A binder for this site on a VOC domain-containing protein faces a mixed chemical problem. Nonpolar side chains lie among polar groups and exposed loop backbone, and any polar group that loses its water needs a new hydrogen-bond partner. All structures and binding outcomes here come from computation rather than measurement.

Target sequence: MAQYISHISLIVADYDQAITFYTQILGFELVEDTRLSDDKRWVLVKPKGQAGCSLLLARAATPEQMKAVGNQSGGRVFLFLYTDDFWRDYNMLLGKGVQFVRPPQEFDYGIVAVFADLYGNLWDLLQPA

Starting binder, a nanobody: EVQLVESGGGVVQPGGSLRLSCAASGFTVSFYIMSWVRQAPGKGPEWVSSIFYLLGLTLYADSVKGRFTISRDNSKNTLYLQMNSLRPEDTALYYCAKEAYGGNNIDYSSQGTLVTVSS

The two are predicted to dock like this:
Amino acid sequence: MAQYISHISLIVADYDQAITFYTQILGFELVEDTRLSDDKRWVLVKPKGQAGCSLLLARAATPEQMKAVGNQSGGRVFLFLYTDDFWRDYNMLLGKGVQFVRPPQEFDYGIVAVFADLYGNLWDLLQPA
Amino acid sequence: EVQLVESGGGVVQPGGSLRLSCAASGFTVSFYIMSWVRQAPGKGPEWVSSIFYLLGLTLYADSVKGRFTISRDNSKNTLYLQMNSLRPEDTALYYCAKEAYGGNNIDYSSQGTLVTVSS
Repeated sequence: MAQYISHISLIVADYDQAITFYTQILGFELVEDTRLSDDKRWVLVKPKGQAGCSLLLARAATPEQMKAVGNQSGGRVFLFLYTDDFWRDYNMLLGKGVQFVRPPQEFDYGIVAVFADLYGNLWDLLQPA
Repeated sequence: EVQLVESGGGVVQPGGSLRLSCAASGFTVSFYIMSWVRQAPGKGPEWVSSIFYLLGLTLYADSVKGRFTISRDNSKNTLYLQMNSLRPEDTALYYCAKEAYGGNNIDYSSQGTLVTVSS
């Protein structure tokens, strides 16, 4: 018997703008986009590849939820995006206008930079050593 | 040094329009989430609008949707708030703010410009 984290909710301001960022700028796969009601969609995106958790794009519907837009981790890094080629992905993101708040640095464990998604949540881009 | 200097406030009749400007120095406005916040006399701060650094995304408080428009001019490093169809309840001190990455905390804010809507 096994457990795993299937999805992580990411609060977004608008479904379609978020889908555009994650699929066209970050290069993620749109796994699902299903209408649940007039106001709600079930939207999953994930990094391309074999395994891993999906992001559930959850549109903010209340003032409290709107405060969470861009504030998933209270100023800390929200997620860690591993890559097999750091400089390819770094340069691609930089060329698409993604803001890197910490420039690339080499450590014993890999090459790391920190970028902000479209809402300002912080992500590591990491190529493990 | 980071500075935010706002202008464009004043007295206007109900139904009128004003355009607020917020000139930034010490950072590039297009790299950050920029916001307008207002504070009516005797009340706490109220978020009005934000413009996000990517994709031209903008957000508005329900109380101003359809009447206010946030924008920026990257060549002038300046944030704007176009306020149309003004109402007496829009009377407040308006200031612009630069938000920190990773959270919705304000890093820096301007001192504010007073907007008074009265007949």

Residues are numbered sequentially along each chain, not by an antibody scheme. Each round makes an edit to the template, the best binder so far, and compares the variant with it.

## Round 1: L54N

Binder L54, in the second binding loop (CDR2), rests against target F21. Is L54N harmful or helpful?

Prediction: Harmful, apparently, so leucine stays. The variant cannot be placed on the target with confidence. A polar amide is probably a poor substitute for leucine beside an aromatic ring.

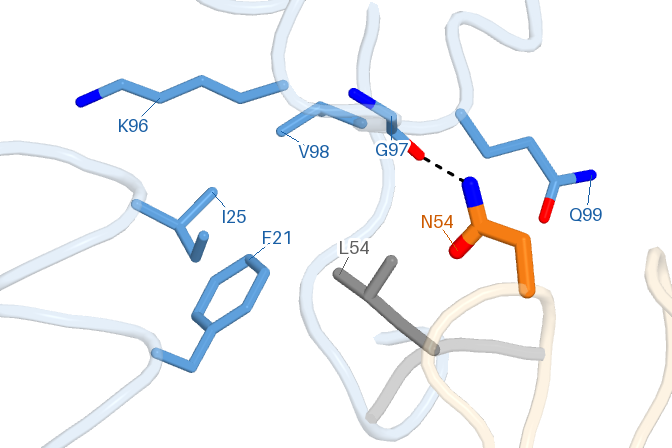
L54N near target F21, I25 and V98, with the old side chain gray, the new one orange and target residues blue. Throughout, dashed lines are the polar contacts of just the one model drawn; the description keeps to bonds found in a majority of the models.

## Round 2: L57I

Binder L57, also in CDR2, contacts target Q17 and Y119. Claim: the L57I variant and the template bind about equally. True or false?

Prediction: True, about equally, and the template stands. Isoleucine keeps target Q17 and trades Y119 for L118, while binder Y53 gains a hydrogen bond to the target's Q99 backbone and loses packing against D117. These exchanges seem to cancel.

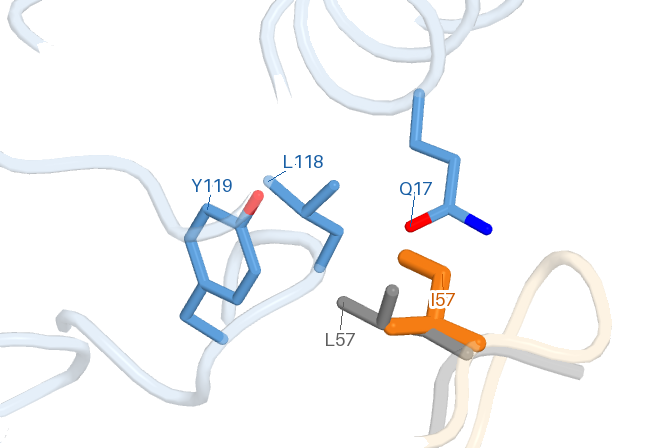
L57I beside target Q17, L118 and Y119.

## Round 3: G103Q

In CDR3, binder G103 forms a backbone-to-backbone hydrogen bond with target G70. If we introduce G103Q, should we expect the binder to improve?

Prediction: No, expect no meaningful change; glycine stays. The glutamine's backbone bonds to target N71 instead, and the residue lies against G74 and G75. Binder L57 picks up target L118, while binder Y53 loses packing with target D117 and L118. The loop appears to accommodate a neutral polar side chain without profiting from it.

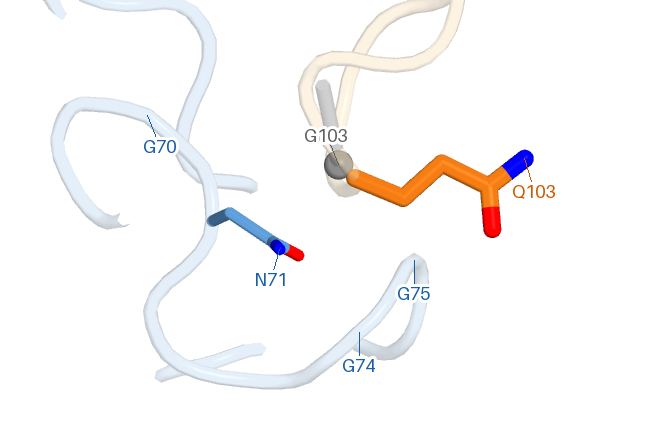
G103Q among target G70, N71, G74 and G75.

## Round 4: Y53W

Binder Y53, in CDR2, nestles against target V98, Q99, D117 and L118 and hydrogen-bonds to the backbone of A116 and D117. If the template acquires Y53W, which direction does binding move?

Prediction: Downward, most likely, so tyrosine stays. No reliable bound arrangement emerges. Tryptophan is bulkier and lacks the hydroxyl, so it probably cannot reproduce tyrosine's combination of fit and hydrogen bonding.

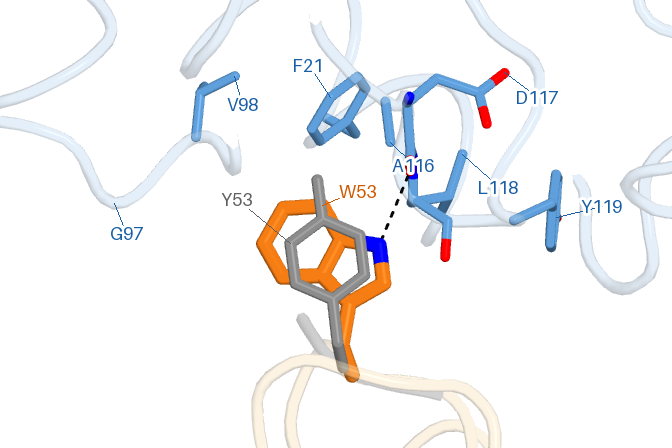
Y53W with target V98, A116, D117 and L118.

## Round 5: G103L

Binder G103 still makes its backbone hydrogen bond to target G70. Does the nanobody bind better with G103L?

Prediction: No, worse, and the edit is dropped. The variant's placement is uncertain. Since glutamine is tolerated, size alone is an unlikely cause; a branched, nonpolar side chain may suit this stretch of polar backbone poorly.

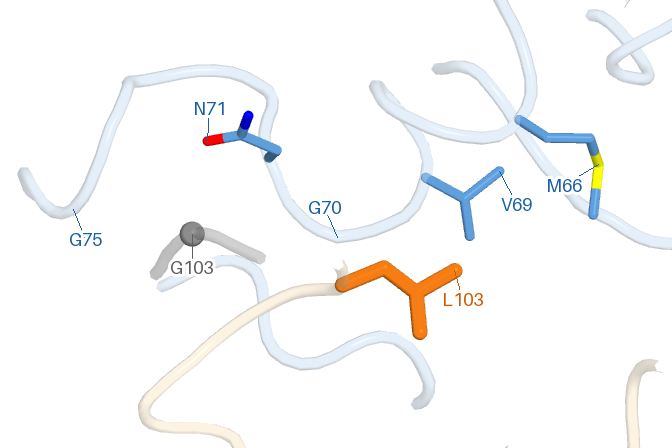
G103L laid onto the template's pose, near target V69, G70, N71 and G75.

## Round 6: L57A

Back in CDR2, binder L57 leans on target Q17 and Y119. Is L57A harmful or helpful?

Prediction: Helpful, apparently, and this variant becomes the template. Alanine only grazes those residues, but binder L54 now reaches target L118 and binder L59 reaches target V69. Removing bulk may let the neighbouring side chains settle closer.

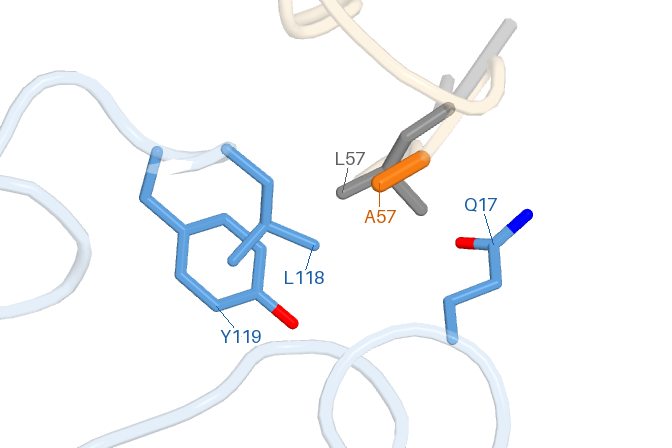
L57A beside target Q17, L118 and Y119.

## Round 7: L59D

Binder L59, on the strand leaving CDR2, touches target M66 and V69. Claim: the L59D variant and the template bind about equally. True or false?

Prediction: False; the variant is expected to bind far worse, so leucine stays. No trustworthy complex is obtained. Aspartate would bring a charge against nonpolar side chains, probably shedding water with nothing to compensate.

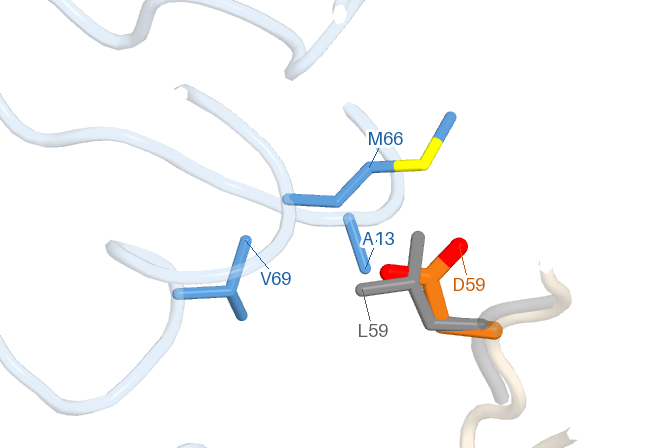
L59D laid onto the template's pose, near target A13, M66 and V69.

## Round 8: G103E

In the current template, binder G103 only brushes target G70 and N71. If we introduce G103E, should we expect improvement?

Prediction: No, expect a steep decline; glycine stays. The variant has no well-defined position on the target. Glutamine, similar in shape, is tolerated on the earlier template, which points to the negative charge, perhaps unwelcome near backbone carbonyls.

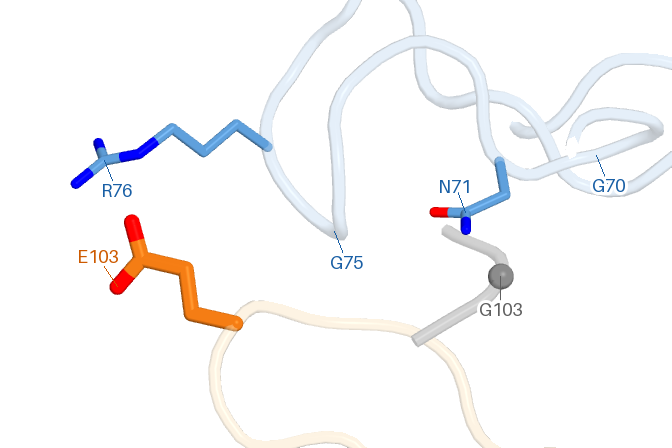
G103E laid onto the template's pose, near target G70, N71, G75 and R76.

## Round 9: I33R

Binder I33, in CDR1, makes only glancing contact with target Y119 and G120. Supposing the template acquires I33R, which way does binding move?

Prediction: Upward, most likely, and I33R joins L57A in the template. Arginine hydrogen-bonds to the backbone of target V69. Binder N104 also gains a bond to the backbone of target K67, and binder L54 meets target V98. The long side chain seems to deliver a donor where isoleucine has none to offer.

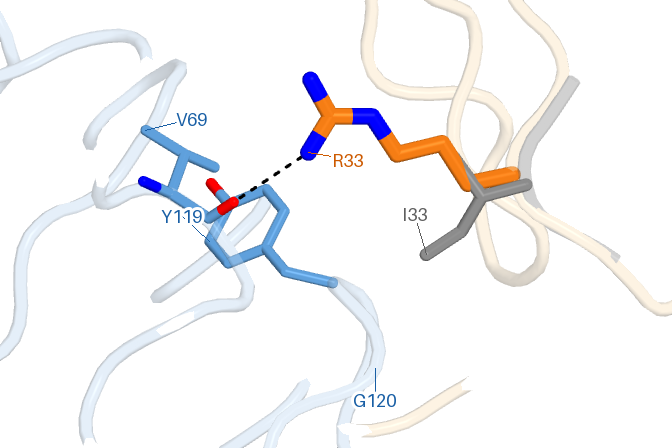
I33R with target V69, Y119 and G120.

## Round 10: L54Y

Binder L54 now sits among target F21, I25, V98 and L118. Does the nanobody bind better with L54Y?

Prediction: No, worse, so the template is unchanged. Tyrosine keeps these partners except V98, but neighbouring binder L55 loses contact with target T20 and F21, along with its backbone hydrogen bond to target Q17. A hydroxyl-bearing ring may fit this nonpolar patch poorly.

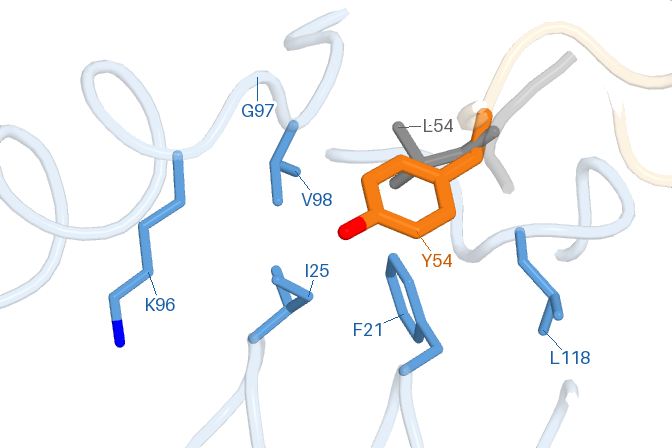
L54Y among target F21, I25, V98 and L118.

## Round 11: F52W

Binder F52, near the start of CDR2, lies against target V69 and Y119. Is F52W harmful or helpful?

Prediction: Harmful, apparently, and phenylalanine stays. Tryptophan keeps both contacts and adds a hydrogen bond to the backbone of target Y119. However, binder L54, L55 and L59 lose target V98, I25 and V69, respectively. The larger ring may prop the surfaces apart, costing more than the bond returns.

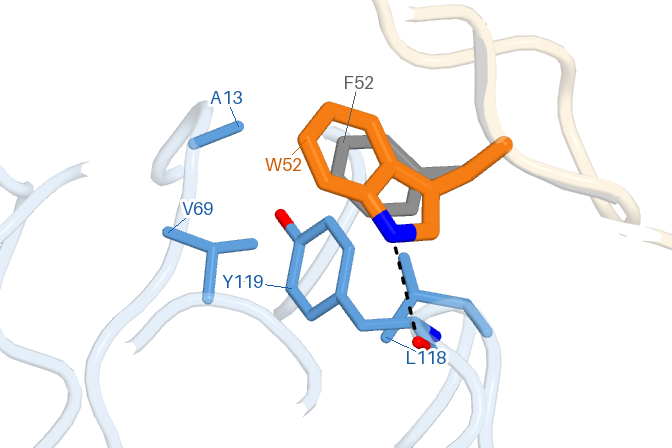
F52W with target A13, V69, L118 and Y119.

## Round 12: A57V

Binder A57 scarcely reaches target Q17 and Y119. Claim: the A57V variant and the template bind about equally. True or false?

Prediction: False; the variant is modelled to bind worse, so alanine stays. Valine makes fuller contact with both, but binder L54, L55 and L59 lose target V98, T20 and A13, respectively. As with leucine and isoleucine, bulk here seems to come at the neighbours' expense.

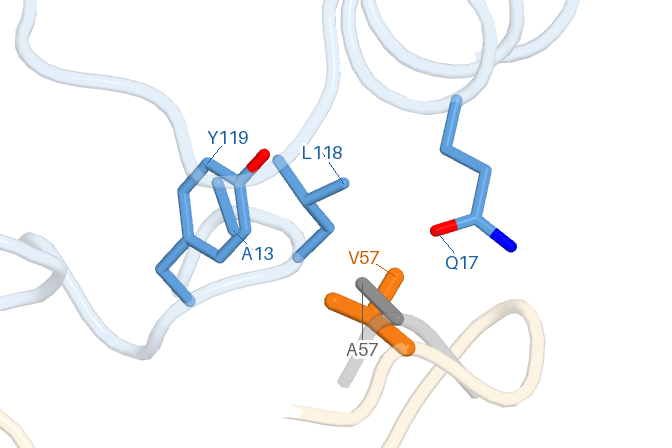
A57V beside target A13, Q17, L118 and Y119.

## Round 13: L54F

Binder L54 still contacts target F21, I25, V98 and L118. If we introduce L54F, should we expect the binder to improve?

Prediction: No, expect little change, and leucine is retained. Phenylalanine touches the same target residues as tyrosine does, and binder L55 suffers the same losses. The contacts therefore do not explain why tyrosine fares worse, though burying its hydroxyl is a plausible cost.

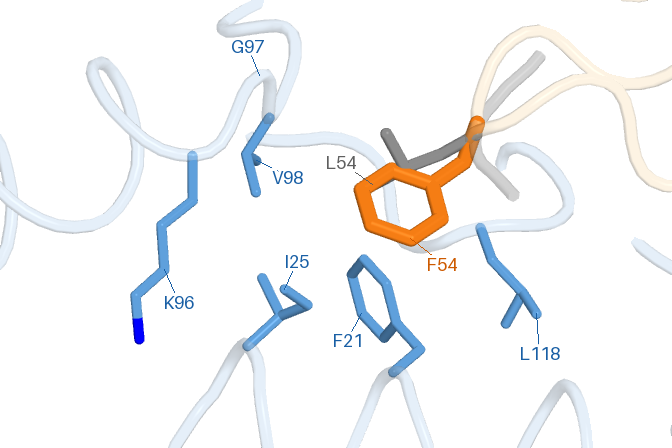
L54F among target F21, I25, V98 and L118.

## Round 14: F52I

The ring of binder F52 rests on target V69 and Y119. In a hypothetical where the template acquires F52I, which direction does binding move?

Prediction: Sharply downward, most likely, so the edit is dropped. No dependable bound structure results. Isoleucine is nonpolar too, but probably lacks the reach and flat face needed here. Taken with tryptophan, this suggests a space sized for phenylalanine.

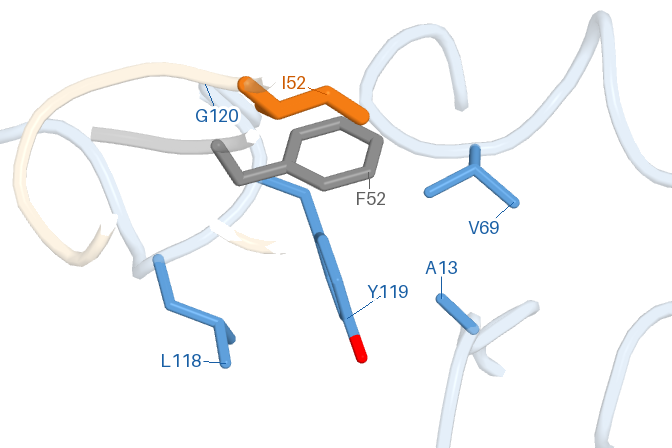
F52I with target A13, V69, Y119 and G120.

## Round 15: G56Q

Binder G56, in CDR2, makes only faint contact with target Q17. Does the nanobody bind better with G56Q?

Prediction: Yes, better, and G56Q joins I33R/L57A in the template. Glutamine's contact with Q17 is also faint. Binder Y53 gains target V98 and binder L55 gains target L118, while binder L54 trades target I25, V98 and L118 for G97. The loop may be reseating, but the contacts give no clear explanation for the gain.

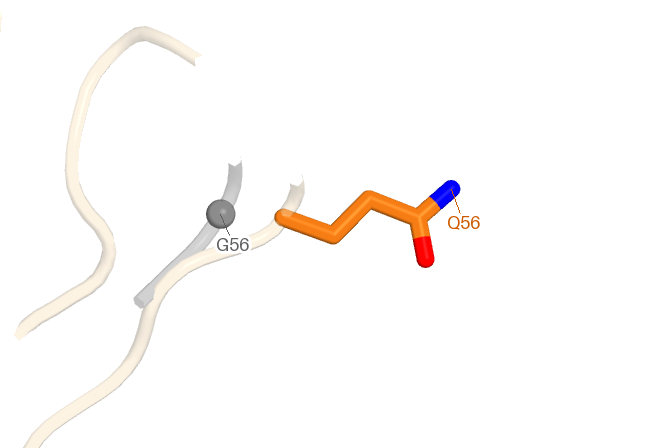
G56Q, with no target residue close enough to be drawn.

## Round 16: F31Y

Binder F31, in CDR1, lies against target Q99. Is F31Y harmful or helpful?

Prediction: Neither, apparently, and the template stands. Tyrosine keeps that contact, although binder N104 loses its hydrogen bond to the backbone of target V69. The ring common to both side chains probably does the work.

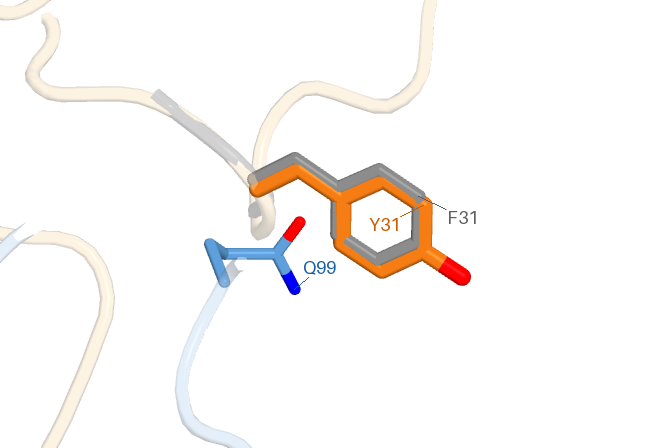
F31Y beside target Q99.

## Round 17: L55R

Binder L55, in CDR2, fits against target T20, F21 and L118. Claim: the L55R variant and the template bind about equally. True or false?

Prediction: False; computed binding is far worse, so leucine stays. How the variant would sit is unresolved. A long, charged side chain is probably costly to bury on this largely nonpolar surface.

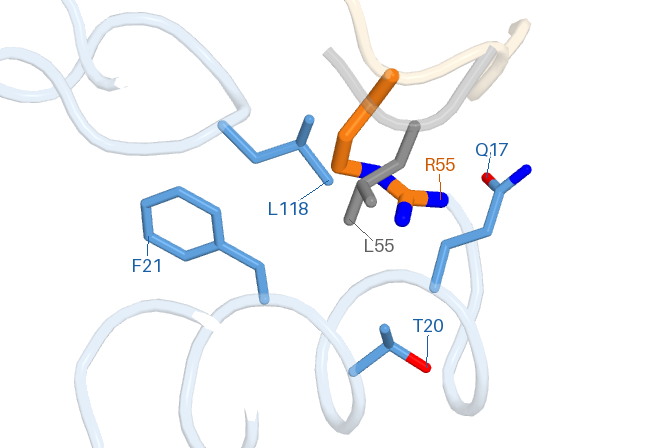
L55R laid onto the template's pose, near target Q17, T20, F21 and L118.

## Round 18: N104S

Binder N104, in CDR3, hydrogen-bonds to the backbone of target K67 and V69. If we introduce N104S, should we expect improvement?

Prediction: No, expect no meaningful change, and asparagine stays. Serine keeps only the bond to K67, while binder L54 gains target I25 and binder A57 gains target Q17. The added packing may offset the lost bond.

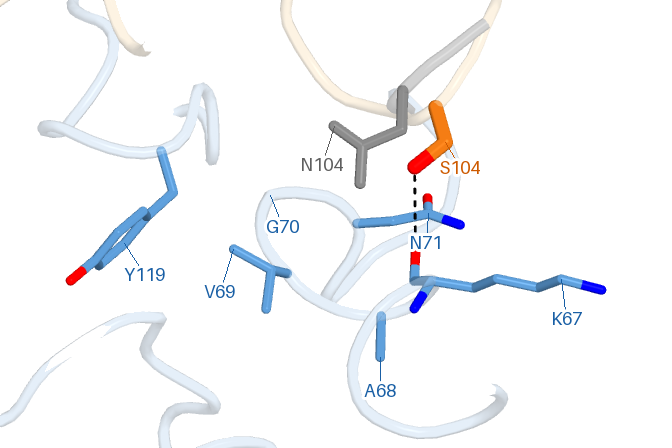
N104S near target K67, A68, V69 and N71.

## What does this target want from a binder?

The best design overall is I33R/G56Q/L57A, predicted to bind far better than the starting nanobody.

Its sequence: EVQLVESGGGVVQPGGSLRLSCAASGFTVSFYRMSWVRQAPGKGPEWVSSIFYLLQATLYADSVKGRFTISRDNSKNTLYLQMNSLRPEDTALYYCAKEAYGGNNIDYSSQGTLVTVSS

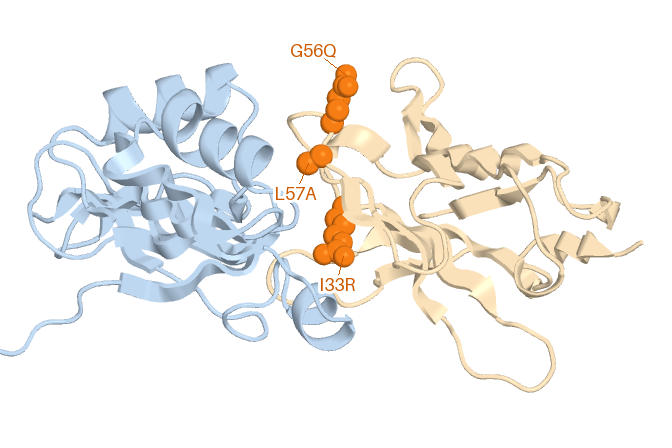
The whole final complex, with the target pale blue, the binder pale orange and the side chains of I33R/G56Q/L57A as orange spheres.

The predictions favor a largely nonpolar face in and around CDR2. Binder F52 and L59 cover target A13 and V69, reaching Y119 and M66 respectively, while binder L54 and L55 meet target F21. Binder position 52 does best with phenylalanine, and 54 accepts leucine or phenylalanine. Binder Y53 combines ring packing with hydrogen bonds to the backbone of target Q99 and A116. The rings of binder F31 and Y101 also lie against target Q99, though Y101 is untested by any edit.

Along the target's exposed backbone, the predictions favor hydrogen-bond partners. Binder R33 reaches target V69, a small polar residue at binder 104 bonds to target K67, and the unedited binder G102 pairs with target G75 and G120. They also favor alanine at binder 57, glutamine at 56, and glycine or glutamine at 103.

The binder edits they disfavor are arginine at 55, aspartate at 59, glutamate or leucine at 103, polar groups at 54, tryptophan at 52 or 53, isoleucine at 52, and extra bulk at 57. In these models, a side chain that gains contacts of its own can still weaken the design when its neighbours lose theirs.